# Changing a minibinder against PTS sugar transporter subunit IIA

The target is PTS sugar transporter subunit IIA from a Hydrogenedentes bacterium.

Target sequence: MPVFGKEIPESQICIIRKKTTKYDVLNTLIDTMKQNPAITNHEAFKKAVFDREEITSTGIGSGIAIPHVRMDEVKEISIAIAIVPEGVDFDSIDNQPVHLVVLFATPKNKDKEYLQLVAKVMQSLRNEDLYQRLIKCQSPHQVALCLNT

Starting binder sequence: MSRIERLAARLEENRPDFDAAFEAVVRALDGGEDISNSEGISEDEVELLLDDDNFDYFAFLFLKR

Folding the sequences together gives this model.
């Protein structure tokens, strides 16, 4: 049973080892989804993610950010993950760097399913041991193995 | 005033509805229910939690439980 209740494609997981910025992390995450067939307009998707993040930062504390969009150009719920071992300034709610970024792409007609997914992800990430194992992974493959226990 | 205190203050008039929606999610997940098929959380409650003004605070509180 996947830890987040949903398997995440290894191709939609990245590890950013160098010093980076919020913009670069988001851009890298969005790029992992370029070949995702559920996203029918990549440029609209990219714009929507940045537009939502500009309203208020999705850095929710404890080293976690959850950029997200709800839009018709997403045909099924999709997740992408970035690990930032060095941390990134995400303008987080607790003013701490972010090390784990979980991007949610959701169709507009799947609100309850989306809510369950986010709640399950947050519930799982309360586990400090899991969080620490994730941010220490050395490859997208290791991240996928960790989440697909 | 911290950002979390400002988010909490913005909920002041809607706090009881927010708390009820939050508890509905907790009950569904603790009971092993699939929220997508649950009659225990209404469309209005879902919309309240997913509103841009509330969602980050919902996620923050759920992470801290």
């Amino acid at each position: 049973m996947p830890v987040f209740g949903k398997e995440i494609p290894e191709s939609q997981i990245c590890i950013i080892r160098k010093k980076t910025t919020k913009y670069d992390v988001l851009n890298t995450l969005i790029d992992t989804m370029k070949q995702n067939p559920a996203i029918t307009n990549h440029e609209a998707f990219k714009k929507a993610v940045f537009d939502r993040e500009e309203i208020t930062s999705t850095g929710i504390g404890s080293g976690i950010a959850i950029p997200h969009v709800r839009m018709d150009e997403v045909k099924e719920i999709s997740i992408a993950i970035a690990i930032v071992p060095e941390g990134v300034d995400f303008d987080s709610i607790d003013n701490q760097p972010v090390h784990l970024v979980v991007l949610f792409a959701t169709p507009k007609n799947k609100d309850k399913e989306y809510l369950q997914l986010v709640a399950k992800v947050m519930q799982s990430l309360r586990n400090e041991d899991l969080y620490q194992r994730l941010i220490k992974c050395q490859s997208p493959h290791q991240v996928a193995l960790c989440l697909n226990t | 005033m911290s950002r979390i205190e400002r988010l909490a203050a913005r909920l002041e008039e809607n706090r009881p509805d927010f708390d009820a929606a939050f508890e509905a999610v907790v009950r569904a997940l603790d009971g092993g229910e699939d929220i997508s098929n649950s009659e225990g959380i209404s469309e209005d409650e879902v919309e309240l939690l997913l509103d841009d003004d509330n969602f980050d605070y919902f996620a923050f509180l759920f992470l801290k439980r």

All structures and outcomes here are computed predictions, untested by experiment.

## Mutant 1: R65D

The binder's C-terminal R65 lies against target R126, close to its like charge, and makes a backbone hydrogen bond to it. Switching to aspartate is predicted to be damaging, so the starting design remains the running best. D65 keeps the hydrogen bond, but neither it nor binder L63 packs against R126. That packing may matter more than relieving the repulsion.

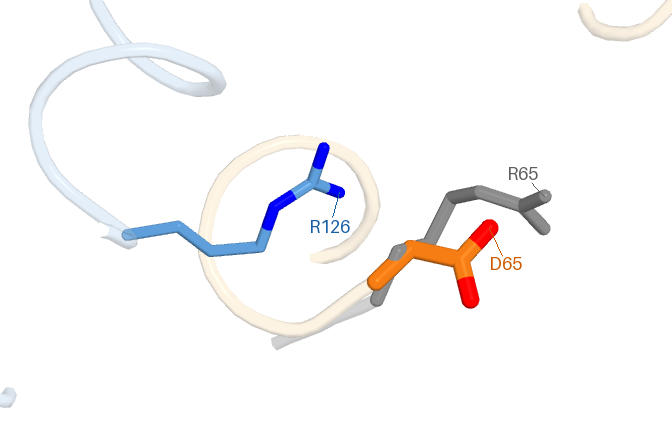
R65D beside target R126, with the old side chain gray, the new one orange and the target blue. In every panel, a dashed line is a polar contact in that particular model; a bond that most other predictions lack is treated as absent in the text.

## Mutant 2: F55P and D56Y

In the binder's fourth helix, F55 rests on target I66, H68, Y114 and V118, while D56 forms a salt bridge with target R52. The pair of replacements is predicted to be severely damaging and is dropped. Y56 reaches target T58, I66 and H68, but P55 only grazes the surface. Losing the aromatic ring and putting proline in a helix are plausible causes, though tyrosine may share the blame.

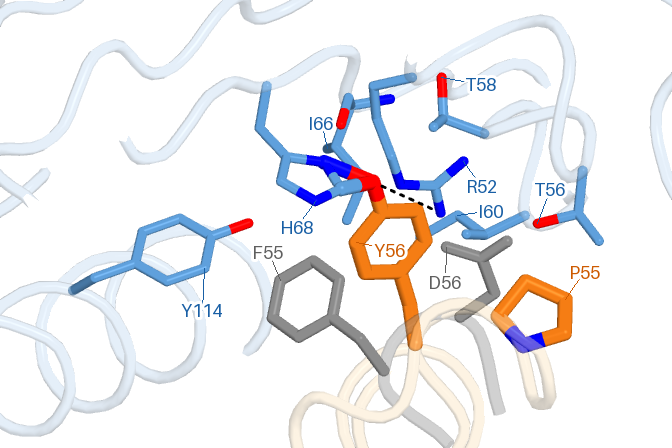
F55P and D56Y near target R52, T56, T58, I60, I66, H68 and Y114.

## Mutant 3: F62Y

Binder F62, in the same helix, covers target A119, M122 and Q123. Tyrosine is predicted to be tolerated, leaving the running best unchanged. It keeps those partners and adds a backbone hydrogen bond to target R126, but binder L29 and L63 lose some packing, perhaps cancelling the gain.

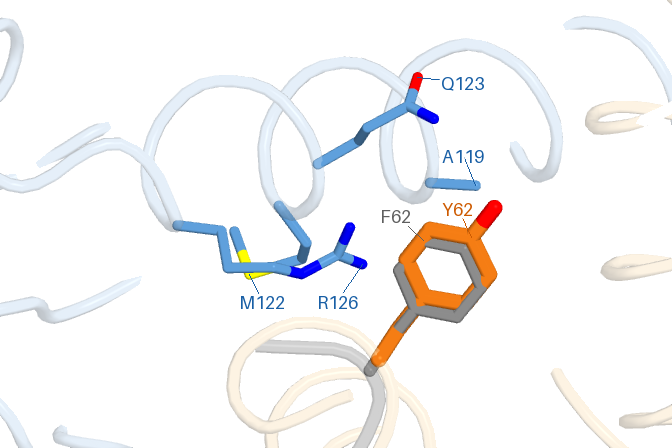
F62Y with target A119, M122, Q123 and R126.

## Mutant 4: L50R

From the binder's third helix, L50 touches target R70, D111 and Y114. Arginine here is predicted to be severely damaging and is discarded. The mutant cannot be placed reliably on the target, so its contacts are unknown. A long, positive side chain may fit poorly so close to target R70.

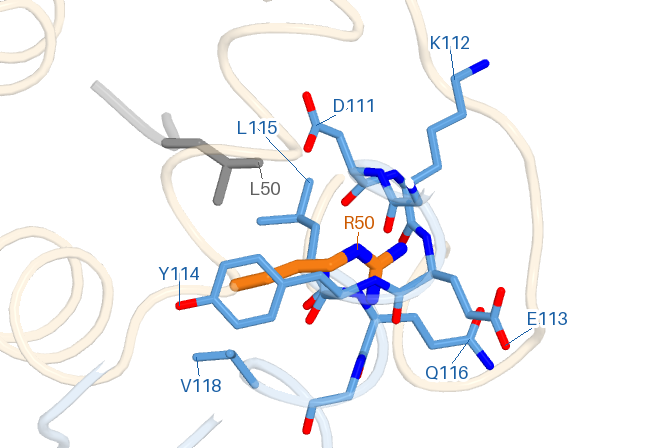
L50R laid onto the earlier design's pose, beside target K110 through V118.

## Mutant 5: S36A and F62M

Binder loop residue S36 touches target K112 and E113, and binder F62 lies over target A119, M122 and Q123. Together the replacements are predicted to be advantageous, and both enter the running best. A36 retains E113, while M62 retains A119 and M122. Flexible methionine may suit that nonpolar patch, but the contacts do not explain the gain, and neither replacement can be credited alone.

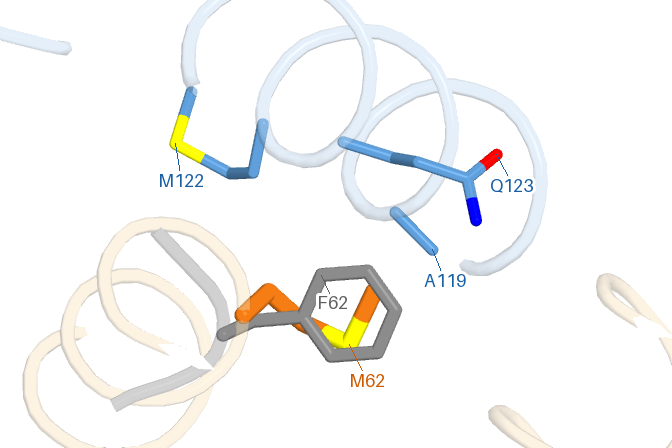
F62M with target A119, M122 and Q123.

## Mutant 6: D56I

Binder D56 pairs its negative charge with target R52. Isoleucine is predicted to be advantageous and is carried forward. The salt bridge gives way to packing against target T58 and I60, and binder D53 gains a hydrogen bond to target T56. Covering nonpolar surface seems worth more than this charge pair, especially as binder D52 still engages R52.

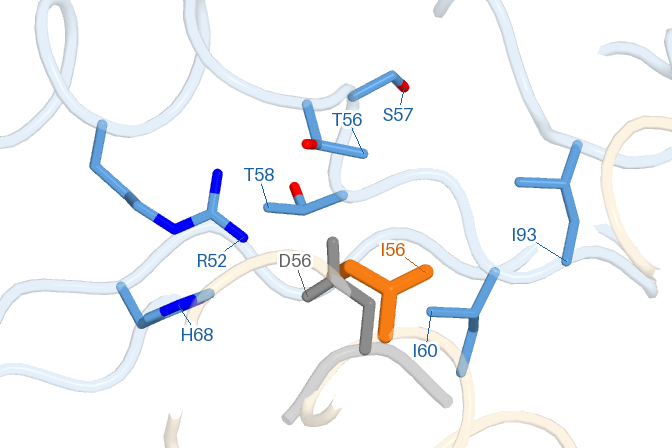
D56I among target R52, T56, S57, T58, I60, H68 and I93.

## Mutant 7: D52N and I56F

Binder D52 makes a salt bridge and a backbone hydrogen bond with target R52 and touches target I55, while binder I56 sits on target T58 and I60. This mutant is predicted to be damaging and is set aside. N52 has no stable partner. F56 extends to target G59 and I93, while binder L7 loses I93. The ring may crowd this area, although either replacement could be responsible.

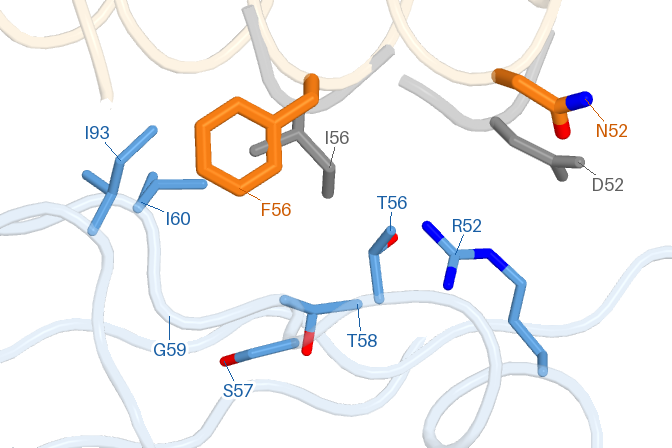
D52N and I56F near target R52, T56 through I60, and I93.

## Mutant 8: L50V and F55Y

Binder L50 contacts target R70, D111 and Y114, and binder F55 shares Y114 while also meeting target I66, H68 and V118. The prediction is that the pair is severely damaging, so neither is kept. No dependable binding arrangement emerges. Valine may be too short, or tyrosine's hydroxyl may be unwelcome on a largely nonpolar surface.

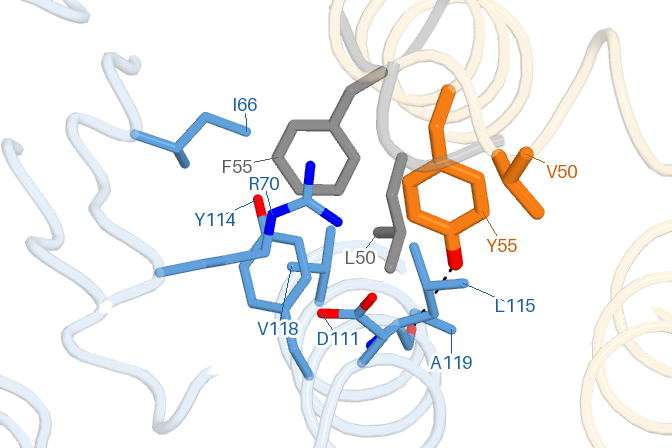
L50V and F55Y near target I66, R70, D111, Y114, L115, V118 and A119.

## Mutant 9: F58Q

F58, in the binder's fourth helix, leans on target L115. Glutamine is predicted to be severely damaging, and phenylalanine stays. Q58 makes no lasting target contact, and binder M62 loses target A119. A polar amide probably cannot replace the ring against leucine, and the ring may also support the binder's own fold.

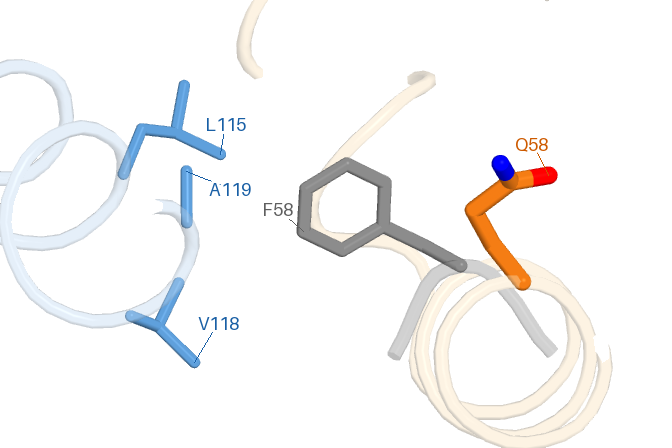
F58Q with target L115, V118 and A119.

## Mutant 10: R3V and R65A

In the binder's first helix, R3 hydrogen-bonds to the backbone of target D91 and S92, forms a salt bridge with D91 and touches I93. Binder R65 lies against target R126. Replacing both is predicted to be damaging, so the arginines remain. V3 keeps only I93, and A65 hardly reaches R126. Losses at either end could account for the result.

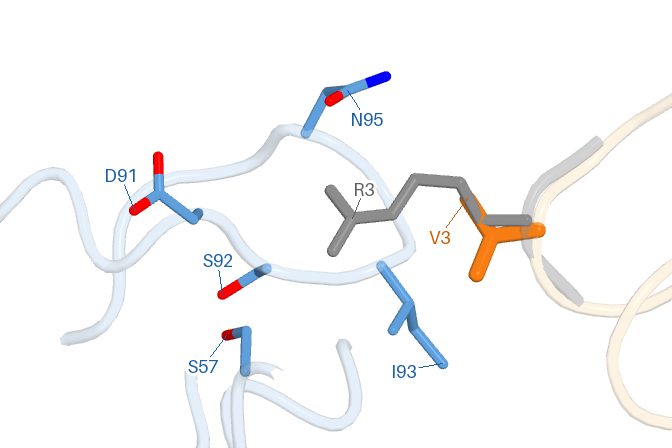
R3V near target S57, D91, S92, I93 and N95.

## Mutant 11: R3I and D53E

Binder R3 engages target D91, S92 and I93, and binder D53 hydrogen-bonds to target T56. This combination is predicted to be damaging and is not adopted. I3 touches only I93, and E53 meets T56 without the hydrogen bond. Both mutants lacking R3 fare worse, suggesting that its polar contacts matter, though neither isolates it.

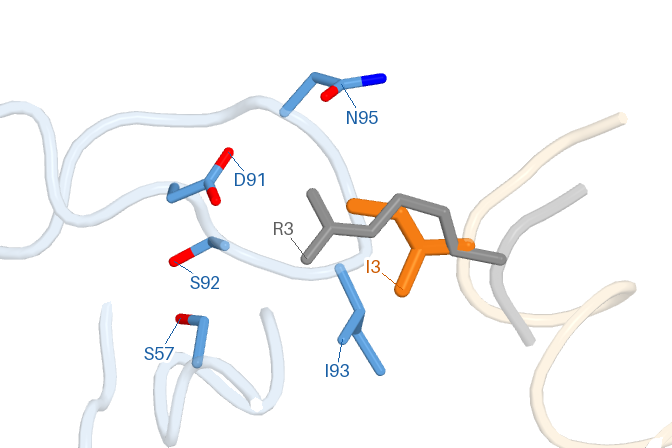
R3I near target S57, D91, S92, I93 and N95.

## Mutant 12: L63V

Near the end of the binder's fourth helix, L63 contacts target I64, L125 and R126. Valine is predicted to be tolerated, and the running best stands. V63 keeps I64 and trades the others for target M122, so a smaller nonpolar side chain apparently finds enough to rest on.

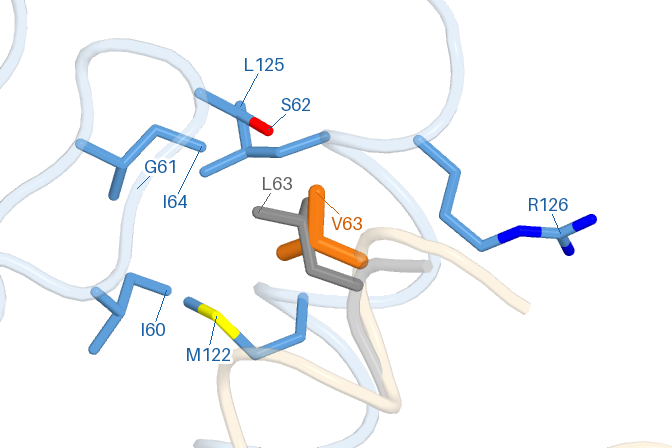
L63V among target I60, G61, S62, I64, M122, L125 and R126.

## Mutant 13: D34G and M62H

Binder loop residue D34 just brushes target Q116, while binder M62 covers target A119 and M122. The two replacements are predicted to be damaging and are left behind. G34 has no steady partner, whereas H62 keeps methionine's contacts and adds hydrogen bonds to target Q123 and R126. Glycine may loosen the loop, or histidine may be too polar here, but their effects cannot be separated.

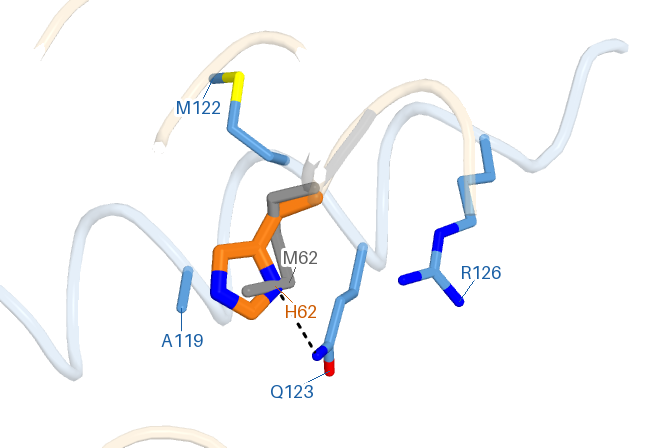
M62H with target A119, M122, Q123 and R126.

## Mutant 14: E33D

E33, in the same binder loop, makes only glancing contact with target Q116. Aspartate is predicted to be tolerated but is not carried forward. D33 makes a backbone hydrogen bond to Q116, and side-chain length seems to matter little at this peripheral position.

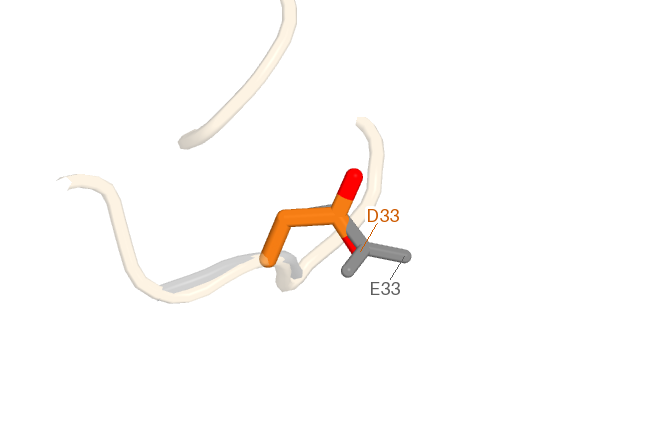
E33D, with no target residue close enough to be drawn.

## Mutant 15: F60M

Binder F60, in the fourth helix, rests against target I93. Methionine is predicted to be damaging, so the running best keeps its ring. M60 touches both I93 and target I60, while binder L29 loses target A119. The local contacts do not explain the decline, though a rigid ring might brace the binder better.

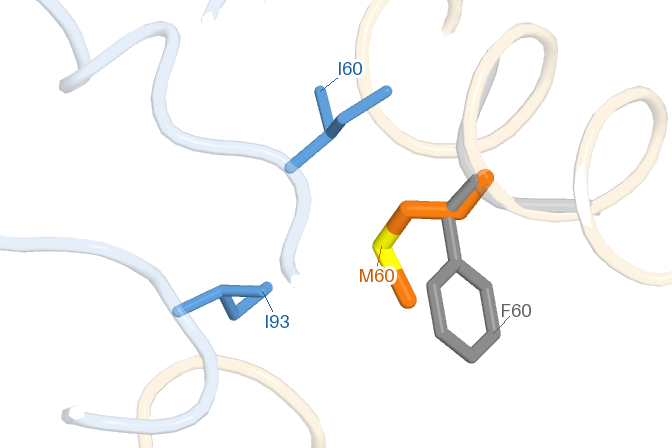
F60M with target I60 and I93.

## Mutant 16: D52S

Binder D52 touches target I55 and holds target R52 through a salt bridge and a backbone hydrogen bond. Serine is predicted to be tolerated, with no change to the running best. S52 keeps only the hydrogen bond. The salt bridge therefore looks dispensable, and its loss alone is unlikely to explain mutant 7.

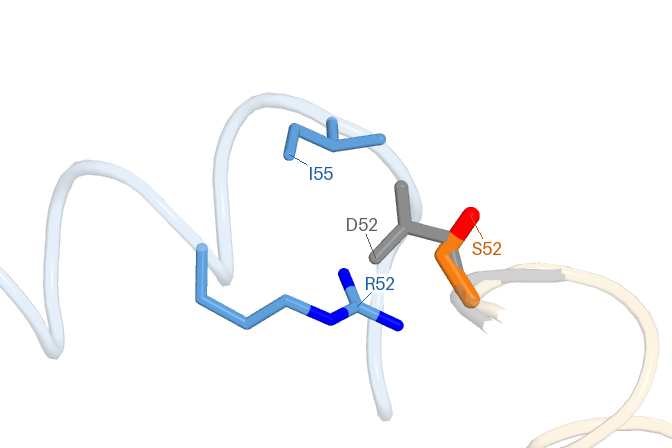
D52S with target R52 and I55.

## Mutant 17: L63F

Binder L63 lies against target I64, L125 and R126. The larger phenylalanine is predicted to be tolerated, though leucine is retained. F63 adds target S62 and M122, while binder I4 and I56 each lose some packing. Together with valine, this suggests a site that accepts nonpolar side chains of varied size.

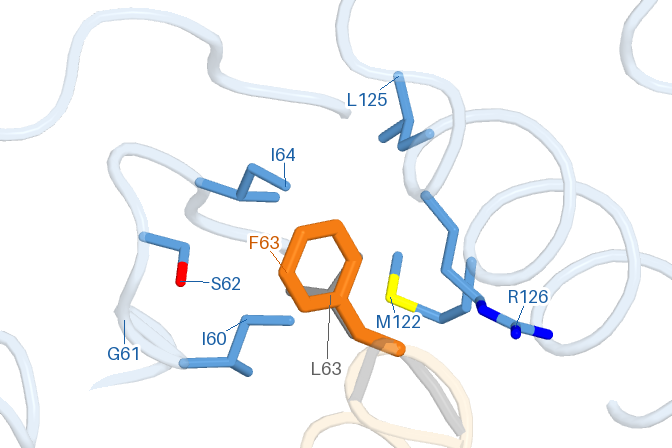
L63F among target I60, G61, S62, I64, M122, L125 and R126.

## Mutant 18: I35L

Binder loop residue I35 touches target Q116 and makes a backbone hydrogen bond to it. Leucine is predicted to be advantageous and joins the running best. L35 preserves both interactions and also reaches target K112, while binder L29 gains target Q123 and binder E47 pairs with target R70. Branching farther from the backbone may let the loop settle more closely.

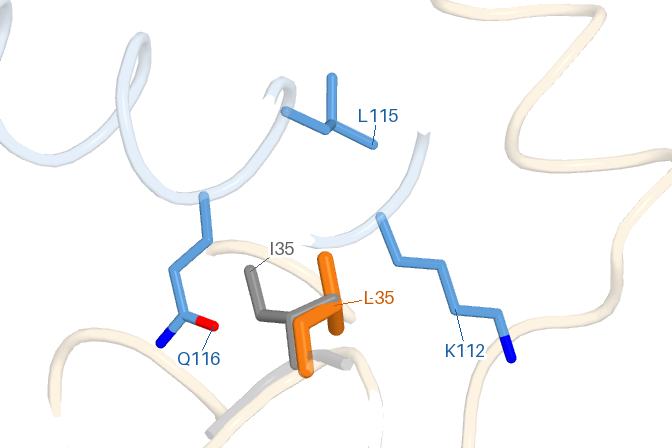
I35L with target K112, L115 and Q116.

## The best design

Mutant 18 is the best overall, carrying I35L, S36A, D56I and F62M. It is predicted to be a large improvement on the start, with a confidently modelled interface.

Final sequence: MSRIERLAARLEENRPDFDAAFEAVVRALDGGEDLANSEGISEDEVELLLDDDNFIYFAFLMLKR

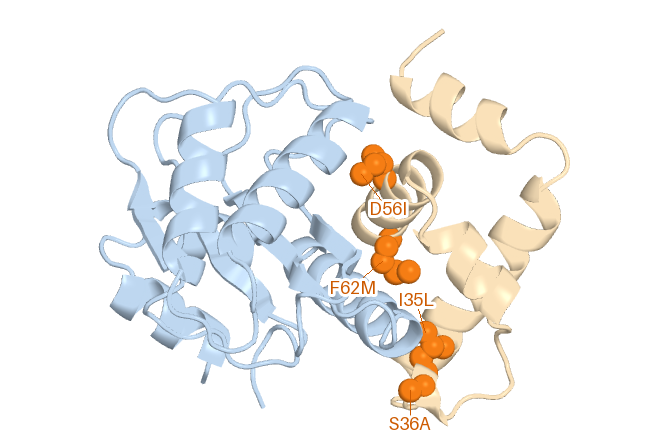
The final complex, with the target pale blue, the binder pale orange and the changed side chains as orange spheres.

## What this target wants

The predictions favor a nonpolar center: binder L50 against target Y114 and L115, F55 against target I66, H68, Y114 and V118, and F58 against target L115. Around it, they favor binder I56 on target T58 and I60, F60 on target I93, and L35 beside target K112 and Q116. Binder position 62 suits methionine or a phenylalanine-like ring over target A119 and M122.

At the edges, the predictions favor keeping binder R3 by target D91 and R65 by target R126. There is more freedom at binder position 63, which accepts small or large nonpolar residues, and at 33 and 52, which accept aspartate and serine respectively.

The clearest things to avoid are arginine at binder position 50 and glutamine at 58. Both mutants that alter F55 also fare very badly, although each carries a second replacement. Across this surface, the predictions favor preserving well-fitted nonpolar packing over simply adding contacts or matching charges.